Scientist: The target is an HTH-like domain-containing protein from Pseudomonadota: MAITTTLASIGEALEKSPRNGYVAELHLQVIKHHNALQNVTGKEFCEGLGIGTSFGTEFAKMKKIAPRLIQAGLDVDKL

The starting binder is a nanobody, numbered sequentially: QVQLVESGGGSAQPGGSLRLSCAVSGSTINISGVGWFRQAPGKQRELVARIYGALGATNYADSVKGRFTISRDNGWNTVYLQSNSLKPEDSAVYYCNVLRLDVDDETKDFYWGQGTQVTVSS

Structure prediction before any mutation:
Amino acid sequence: MAITTTLASIGEALEKSPRNGYVAELHLQVIKHHNALQNVTGKEFCEGLGIGTSFGTEFAKMKKIAPRLIQAGLDVDKL
Amino acid sequence: QVQLVESGGGSAQPGGSLRLSCAVSGSTINISGVGWFRQAPGKQRELVARIYGALGATNYADSVKGRFTISRDNGWNTVYLQSNSLKPEDSAVYYCNVLRLDVDDETKDFYWGQGTQVTVSS
């Protein structure tokens, strides 16, 4: 149930972002929501947002780096 | 290309209901979401509701939560907005909108219908 709420939030953020920045925003959104996305596969994520098929590797990378960024001081609530 | 045709607009009394429909034709490849925007005279166009992706995740404007429901039939062929408990503030032209995202080639496109008028009288 958190997955569909999280996906809707991410979809809205992509929709509101500039065309030339929405892929960067997608990376930031995965970092922001990494806890809610821990049990979500890259395939489920990409299909759930309807964004094509090849972001799965980047999805996994962003989830892996997020805890260290937060430990270093990133405030995900400001993303 | 994608073609969008709205229907179901019209007049309602306060507290009434209208069901808006959006027929989506043409290529549905890489449709990331379909939704409804509205624009009242003198105001900016605002998102009312959208369905994203294959799981059907939904987002609603705060002003319509609990009153409006977005849904779809047969993938993206028809998208509906069930608009209940209508208020005069809901009066606007309502536009169906398709969002296409493809991360591989950084495509981000919006496609718009012609709009349908909703008028809620007092």

All the structures and binding effects here are computed, not measured.

The first round is L99Y, in the binder's CDR3, where leucine packs against target E15. Is the variant predicted to bind less well than the starting design, our reference?

Colleague: Yes, far less well, and no reliable binding pose emerges. The space beside E15 may be too tight for an aromatic ring.

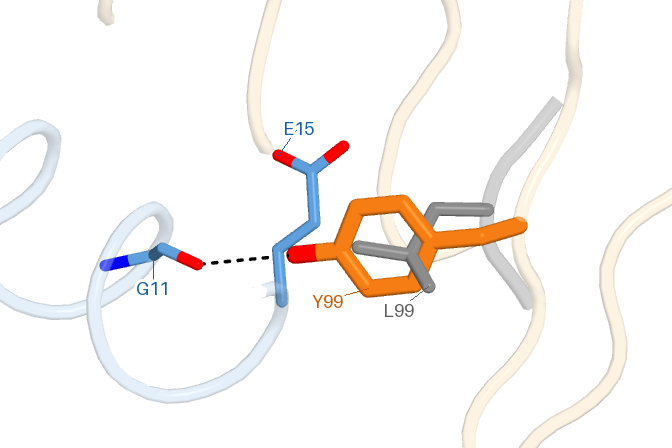
L99Y near target E15 and G11, with the old side chain gray, the new one orange and target residues blue. Only one of the repeated predictions is pictured each time, with dashes for its possible hydrogen bonds; a bond that most other predictions lack is treated as absent in the text.

Scientist: Binder D104, also in CDR3, hydrogen-bonds to target S54. Could you check whether D104T gives the target a stronger predicted partner?

Colleague: No, a weaker one. Threonine only grazes S54, and the bond from binder N59 to target E12 also goes. Aspartate's carboxylate is probably the better-placed acceptor for the serine hydroxyl.

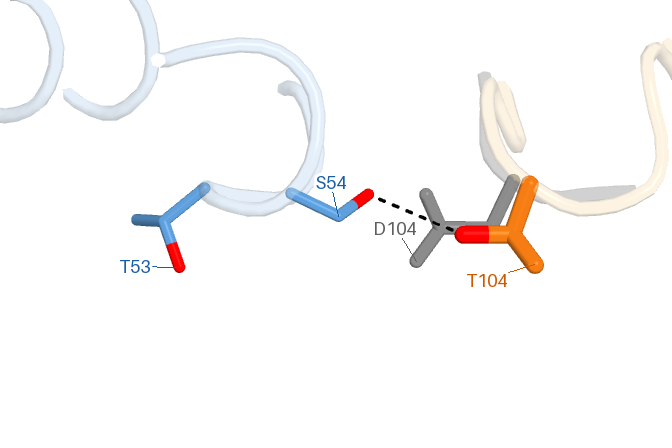
D104T near target T53 and S54.

Scientist: In CDR2, Y52 packs against target A8 and G11, and hydrogen-bonds to E15 and the backbone of E12. Is the modelled binder worse after Y52R?

Colleague: Yes, much worse, with no dependable pose. Arginine might complement the glutamates, but a flexible chain probably cannot replace a flat ring lying against this helix.

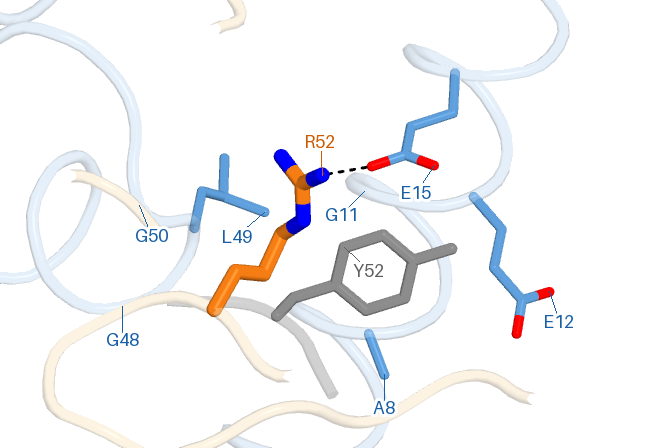
Y52R near target A8, G11, E12 and E15.

Scientist: S32, in CDR1, sits against target G50 and hydrogen-bonds to its backbone. How does S32A compare with the reference in predicted affinity?

Colleague: It falls short. Alanine loses the bond and just brushes target L49 and G50. Binder V103 gains a backbone bond to target Y22, but that apparently does not make up for the missing hydroxyl.

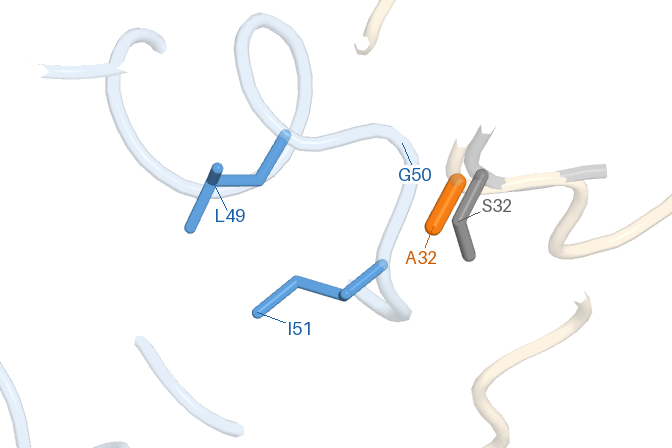
S32A near target L49, G50 and I51.

Scientist: L99I returns to the binder leucine against target E15. Going by the predictions, would I regret ordering it?

Colleague: Probably; binding gets far worse, and the model cannot place the binder with confidence. Isoleucine is leucine's size but branches nearer the backbone. Together with the tyrosine result, this suggests that shape matters here.

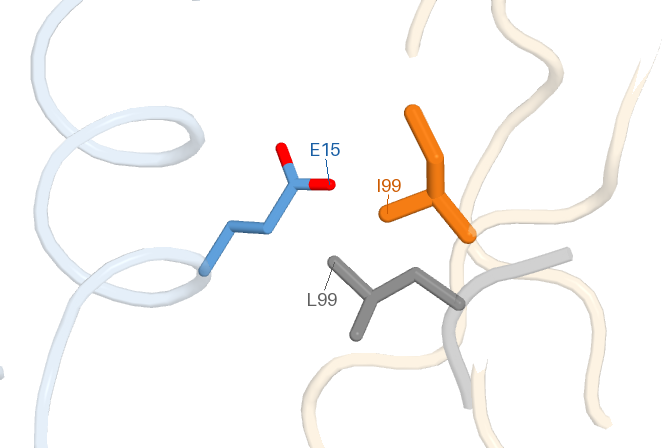
L99I near target E15.

Scientist: S32D puts an acid in place of the serine bonded to target G50. True or false: it changes predicted binding very little.

Colleague: False; binding deteriorates sharply, leaving no trustworthy pose. If serine donates its hydrogen bond to a backbone carbonyl, a charged aspartate could not do the same and would be repelled.

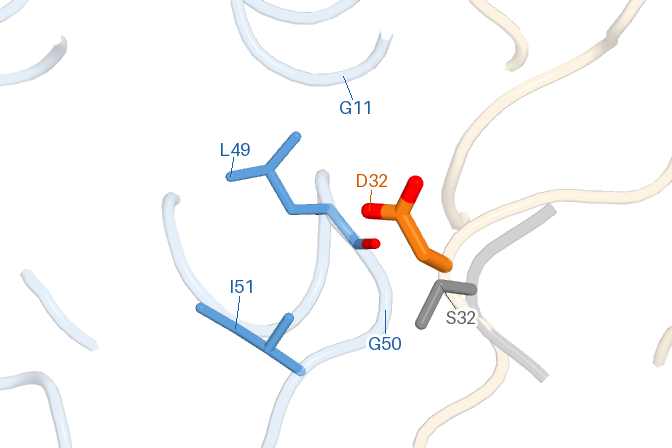
S32D near target L49, G50 and I51.

Scientist: L101, in CDR3, nestles among target L14, Y22 and I51. Is the L101K variant expected to bind less well than the reference?

Colleague: Yes, far less well, again without a convincing pose. Those neighbours form a hydrophobic patch, where burying lysine's charge is likely to be costly.

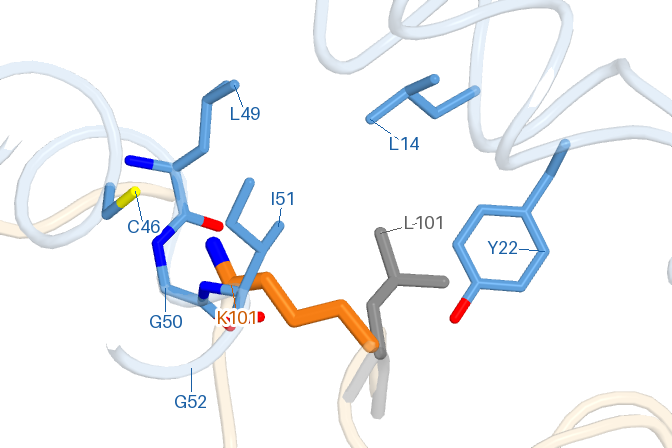
L101K, laid onto the earlier design's pose, near target L14, Y22 and I51.

Scientist: What about S32T, at the serine that bonds to target G50's backbone? Does it make a stronger partner in the model?

Colleague: Yes, a stronger one, so it becomes the reference. Threonine keeps both the bond and the packing on G50. The contacts alone don't explain the gain, though the added methyl may steady the hydroxyl.

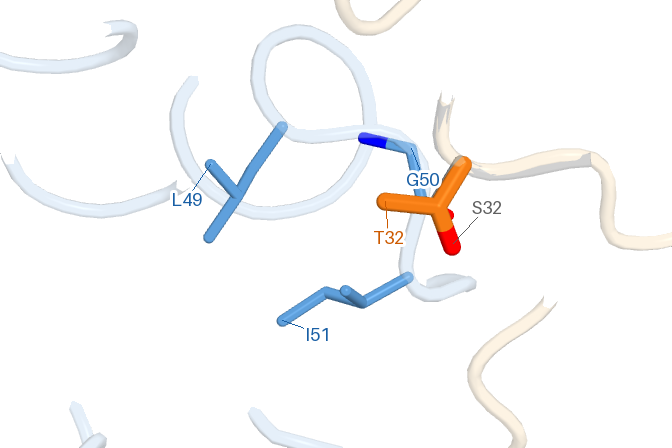
S32T near target L49, G50 and I51.

Scientist: T32I now replaces that threonine, which bonds to and packs against target G50. Is the binder predicted to be worse for it?

Colleague: Yes, far worse. Isoleucine still touches G50 but loses the hydrogen bond. Binder A54 gains a backbone bond to target G48, while binder A57 and L101 lose target L7 and I51, respectively. Taken together, the variants at 32 point to a small, neutral side chain with a hydroxyl.

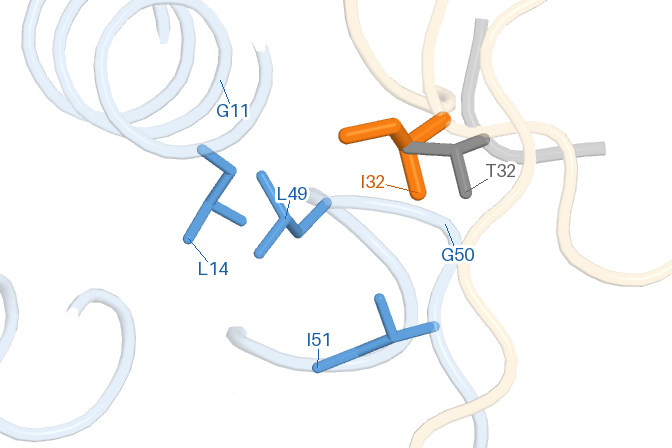
T32I near target L49, G50 and I51.

Scientist: N59, in CDR2, hydrogen-bonds to target E12. I would like to know how N59Y compares in computed affinity.

Colleague: It outperforms the reference and is carried forward with T32. Tyrosine still bonds to E12 and now packs against it too, while the binder's framework L47 reaches target E15. The ring probably helps by covering more of the helix without giving up the polar contact.

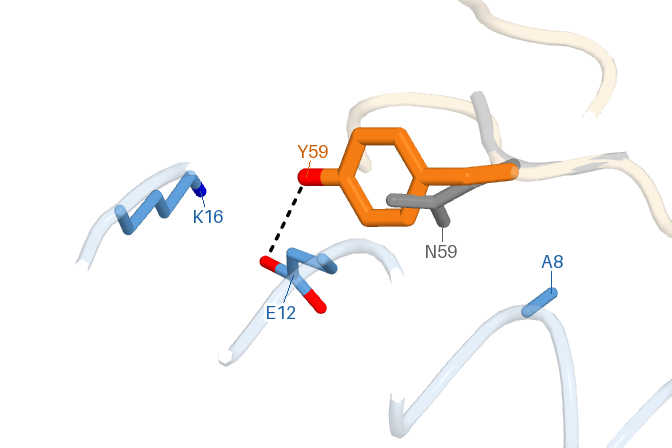
N59Y near target A8, E12 and K16.

Scientist: R50, in CDR2, packs against target E15 and forms a salt bridge with it. On predicted binding, is R50Y an order I'd regret?

Colleague: Probably; binding gets much worse, and no pose is reliable. Tyrosine cannot form the salt bridge, and its ring may fit poorly where arginine meets the glutamate.

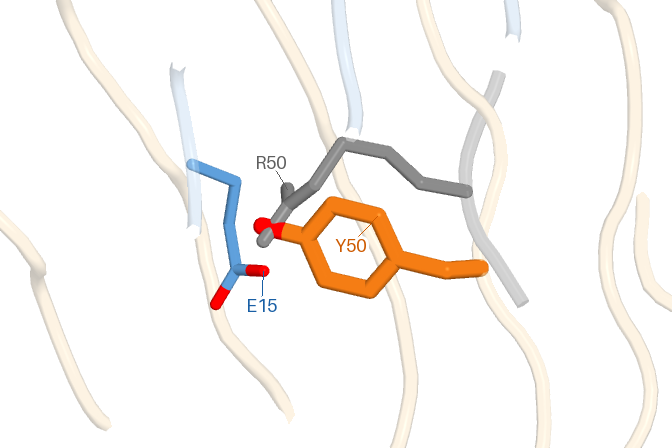
R50Y near target E15.

Scientist: D105, in CDR3, has no lasting contact with the target. True or false: D105R makes little difference to modelled binding.

Colleague: False; binding improves, and R105 joins T32 and Y59 in the reference. The arginine only skims target R19. Binder E106 gains packing against target N20 and Y22, while binder K108 stops packing against target E15. The benefit may be indirect, through a shift in the loop.

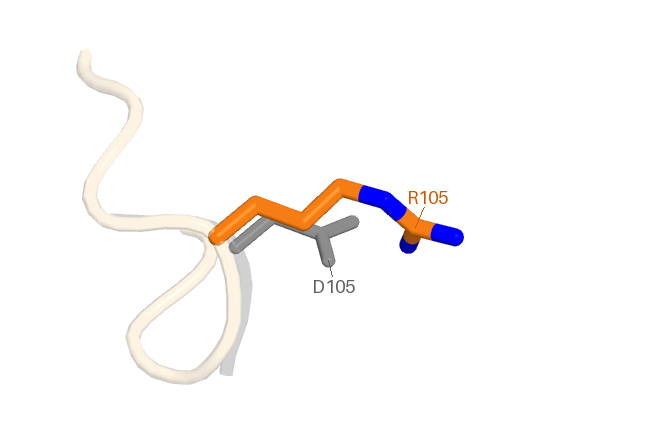
D105R, with no target residue close enough to be drawn.

Scientist: G53, in CDR2, lightly touches the target from E47 to G50. Is G53Q predicted to bind less well?

Colleague: Yes, far less well. Glutamine packs against target G50, and binder K108 regains target E15, but binder Y52 loses its bond to target E12's backbone. Binder A57 and E106 also lose target L7 and N20, respectively. A side chain this large probably displaces its neighbours.

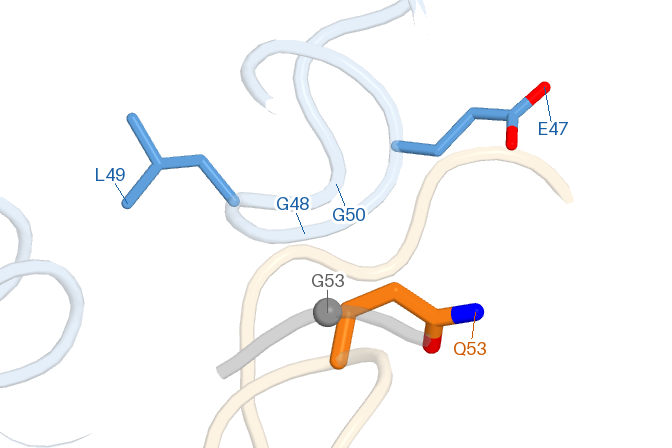
G53Q near target E47, G48, L49 and G50.

Scientist: In CDR3, E106 packs against target N20, Y22 and V23, and its backbone bonds to R19. Could you check whether E106G gives a stronger predicted partner?

Colleague: No, a roughly equivalent one, and the reference keeps E106. Glycine makes only glancing contact with R19, Y22 and V23. The glutamate's contacts seem to add little overall, which also makes them a doubtful explanation for the gain from D105R.

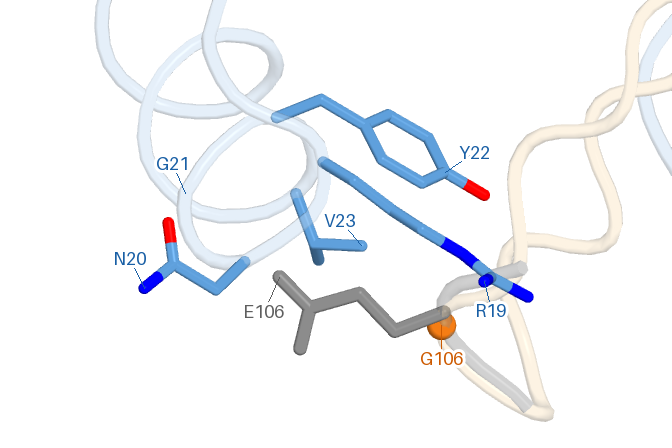
E106G near target R19, N20, Y22 and V23.

Scientist: Y52R comes up again, now on the updated reference. The tyrosine still lies on target A8 and G11 and bonds to E12 and E15. Is the modelled binder worse after this edit?

Colleague: Yes, far worse. This time there is a pose, with arginine touching G11 and forming a salt bridge to E15. But the A8 packing and E12 bond are gone, and binder L47, L55 and A57 lose target E15, G48 and T4, respectively. The ring's fit seems to matter more than an added charge pair.

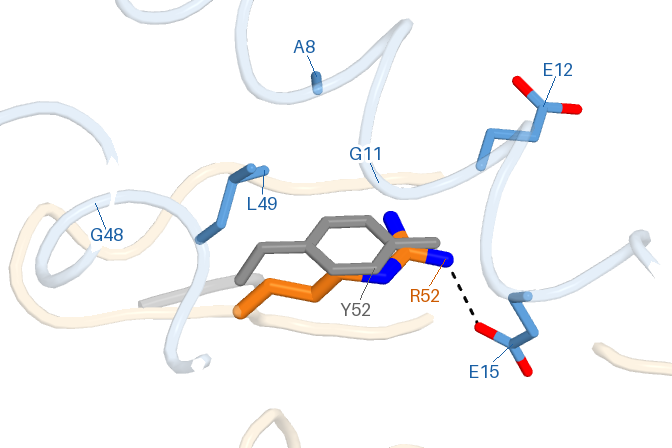
Y52R near target A8, G11, E12 and E15.

Scientist: R50K keeps the positive charge at the binder position that packs and pairs with target E15. How does its predicted affinity compare?

Colleague: It falls far short of the reference, although lysine keeps both the packing and the salt bridge. Binder Y52 loses its bond to target E12, binder V103 loses target L26, and binder E106 loses its bond to target R19. Since tyrosine also fares badly, arginine's shape and charge may both be needed to hold the surrounding contacts in place.

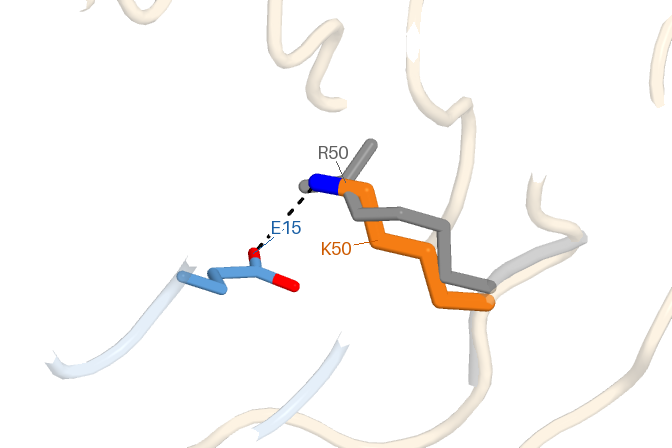
R50K near target E15.

Scientist: Which design comes out best overall?

Colleague: The one carrying S32T, N59Y and D105R. It is predicted to bind far better than the starting design, with a confidently modelled interface in which binder Y59 also bonds to target K16. Its sequence is: QVQLVESGGGSAQPGGSLRLSCAVSGSTINITGVGWFRQAPGKQRELVARIYGALGATYYADSVKGRFTISRDNGWNTVYLQSNSLKPEDSAVYYCNVLRLDVDRETKDFYWGQGTQVTVSS

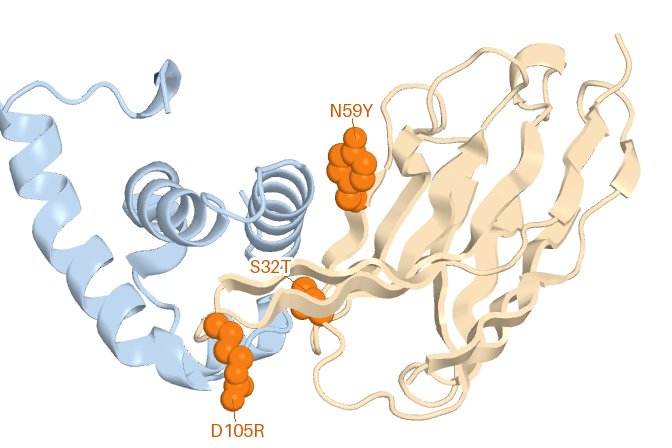
The whole final complex, with the target pale blue, the binder pale orange and side chains that differ from the start as orange spheres.

Scientist: So what does this target want from a binder?

Colleague: Around target E15, the predictions favor a closely fitted group of binder residues: arginine at 50 for the salt bridge, leucine at 99 for packing, and tyrosine at 52 lying along the helix. Tyrosine at 59 adds packing and hydrogen bonding at target E12.

Near target G50, they favor a small hydroxyl side chain at binder position 32, preferably threonine, and glycine at 53. In CDR3, they favor hydrophobic leucine at 101 against target L14, Y22 and I51, and aspartate at 104 to bond with target S54. Arginine is preferred to aspartate at 105, for unclear reasons, while 106 tolerates losing its side chain.

The things to avoid are charge in the hydrophobic patch, bulk at 53, loss of the hydroxyl at 32 and loss of the ring at 52. Even similar residues are risky beside target E15, where both L99I and R50K are predicted to weaken binding greatly.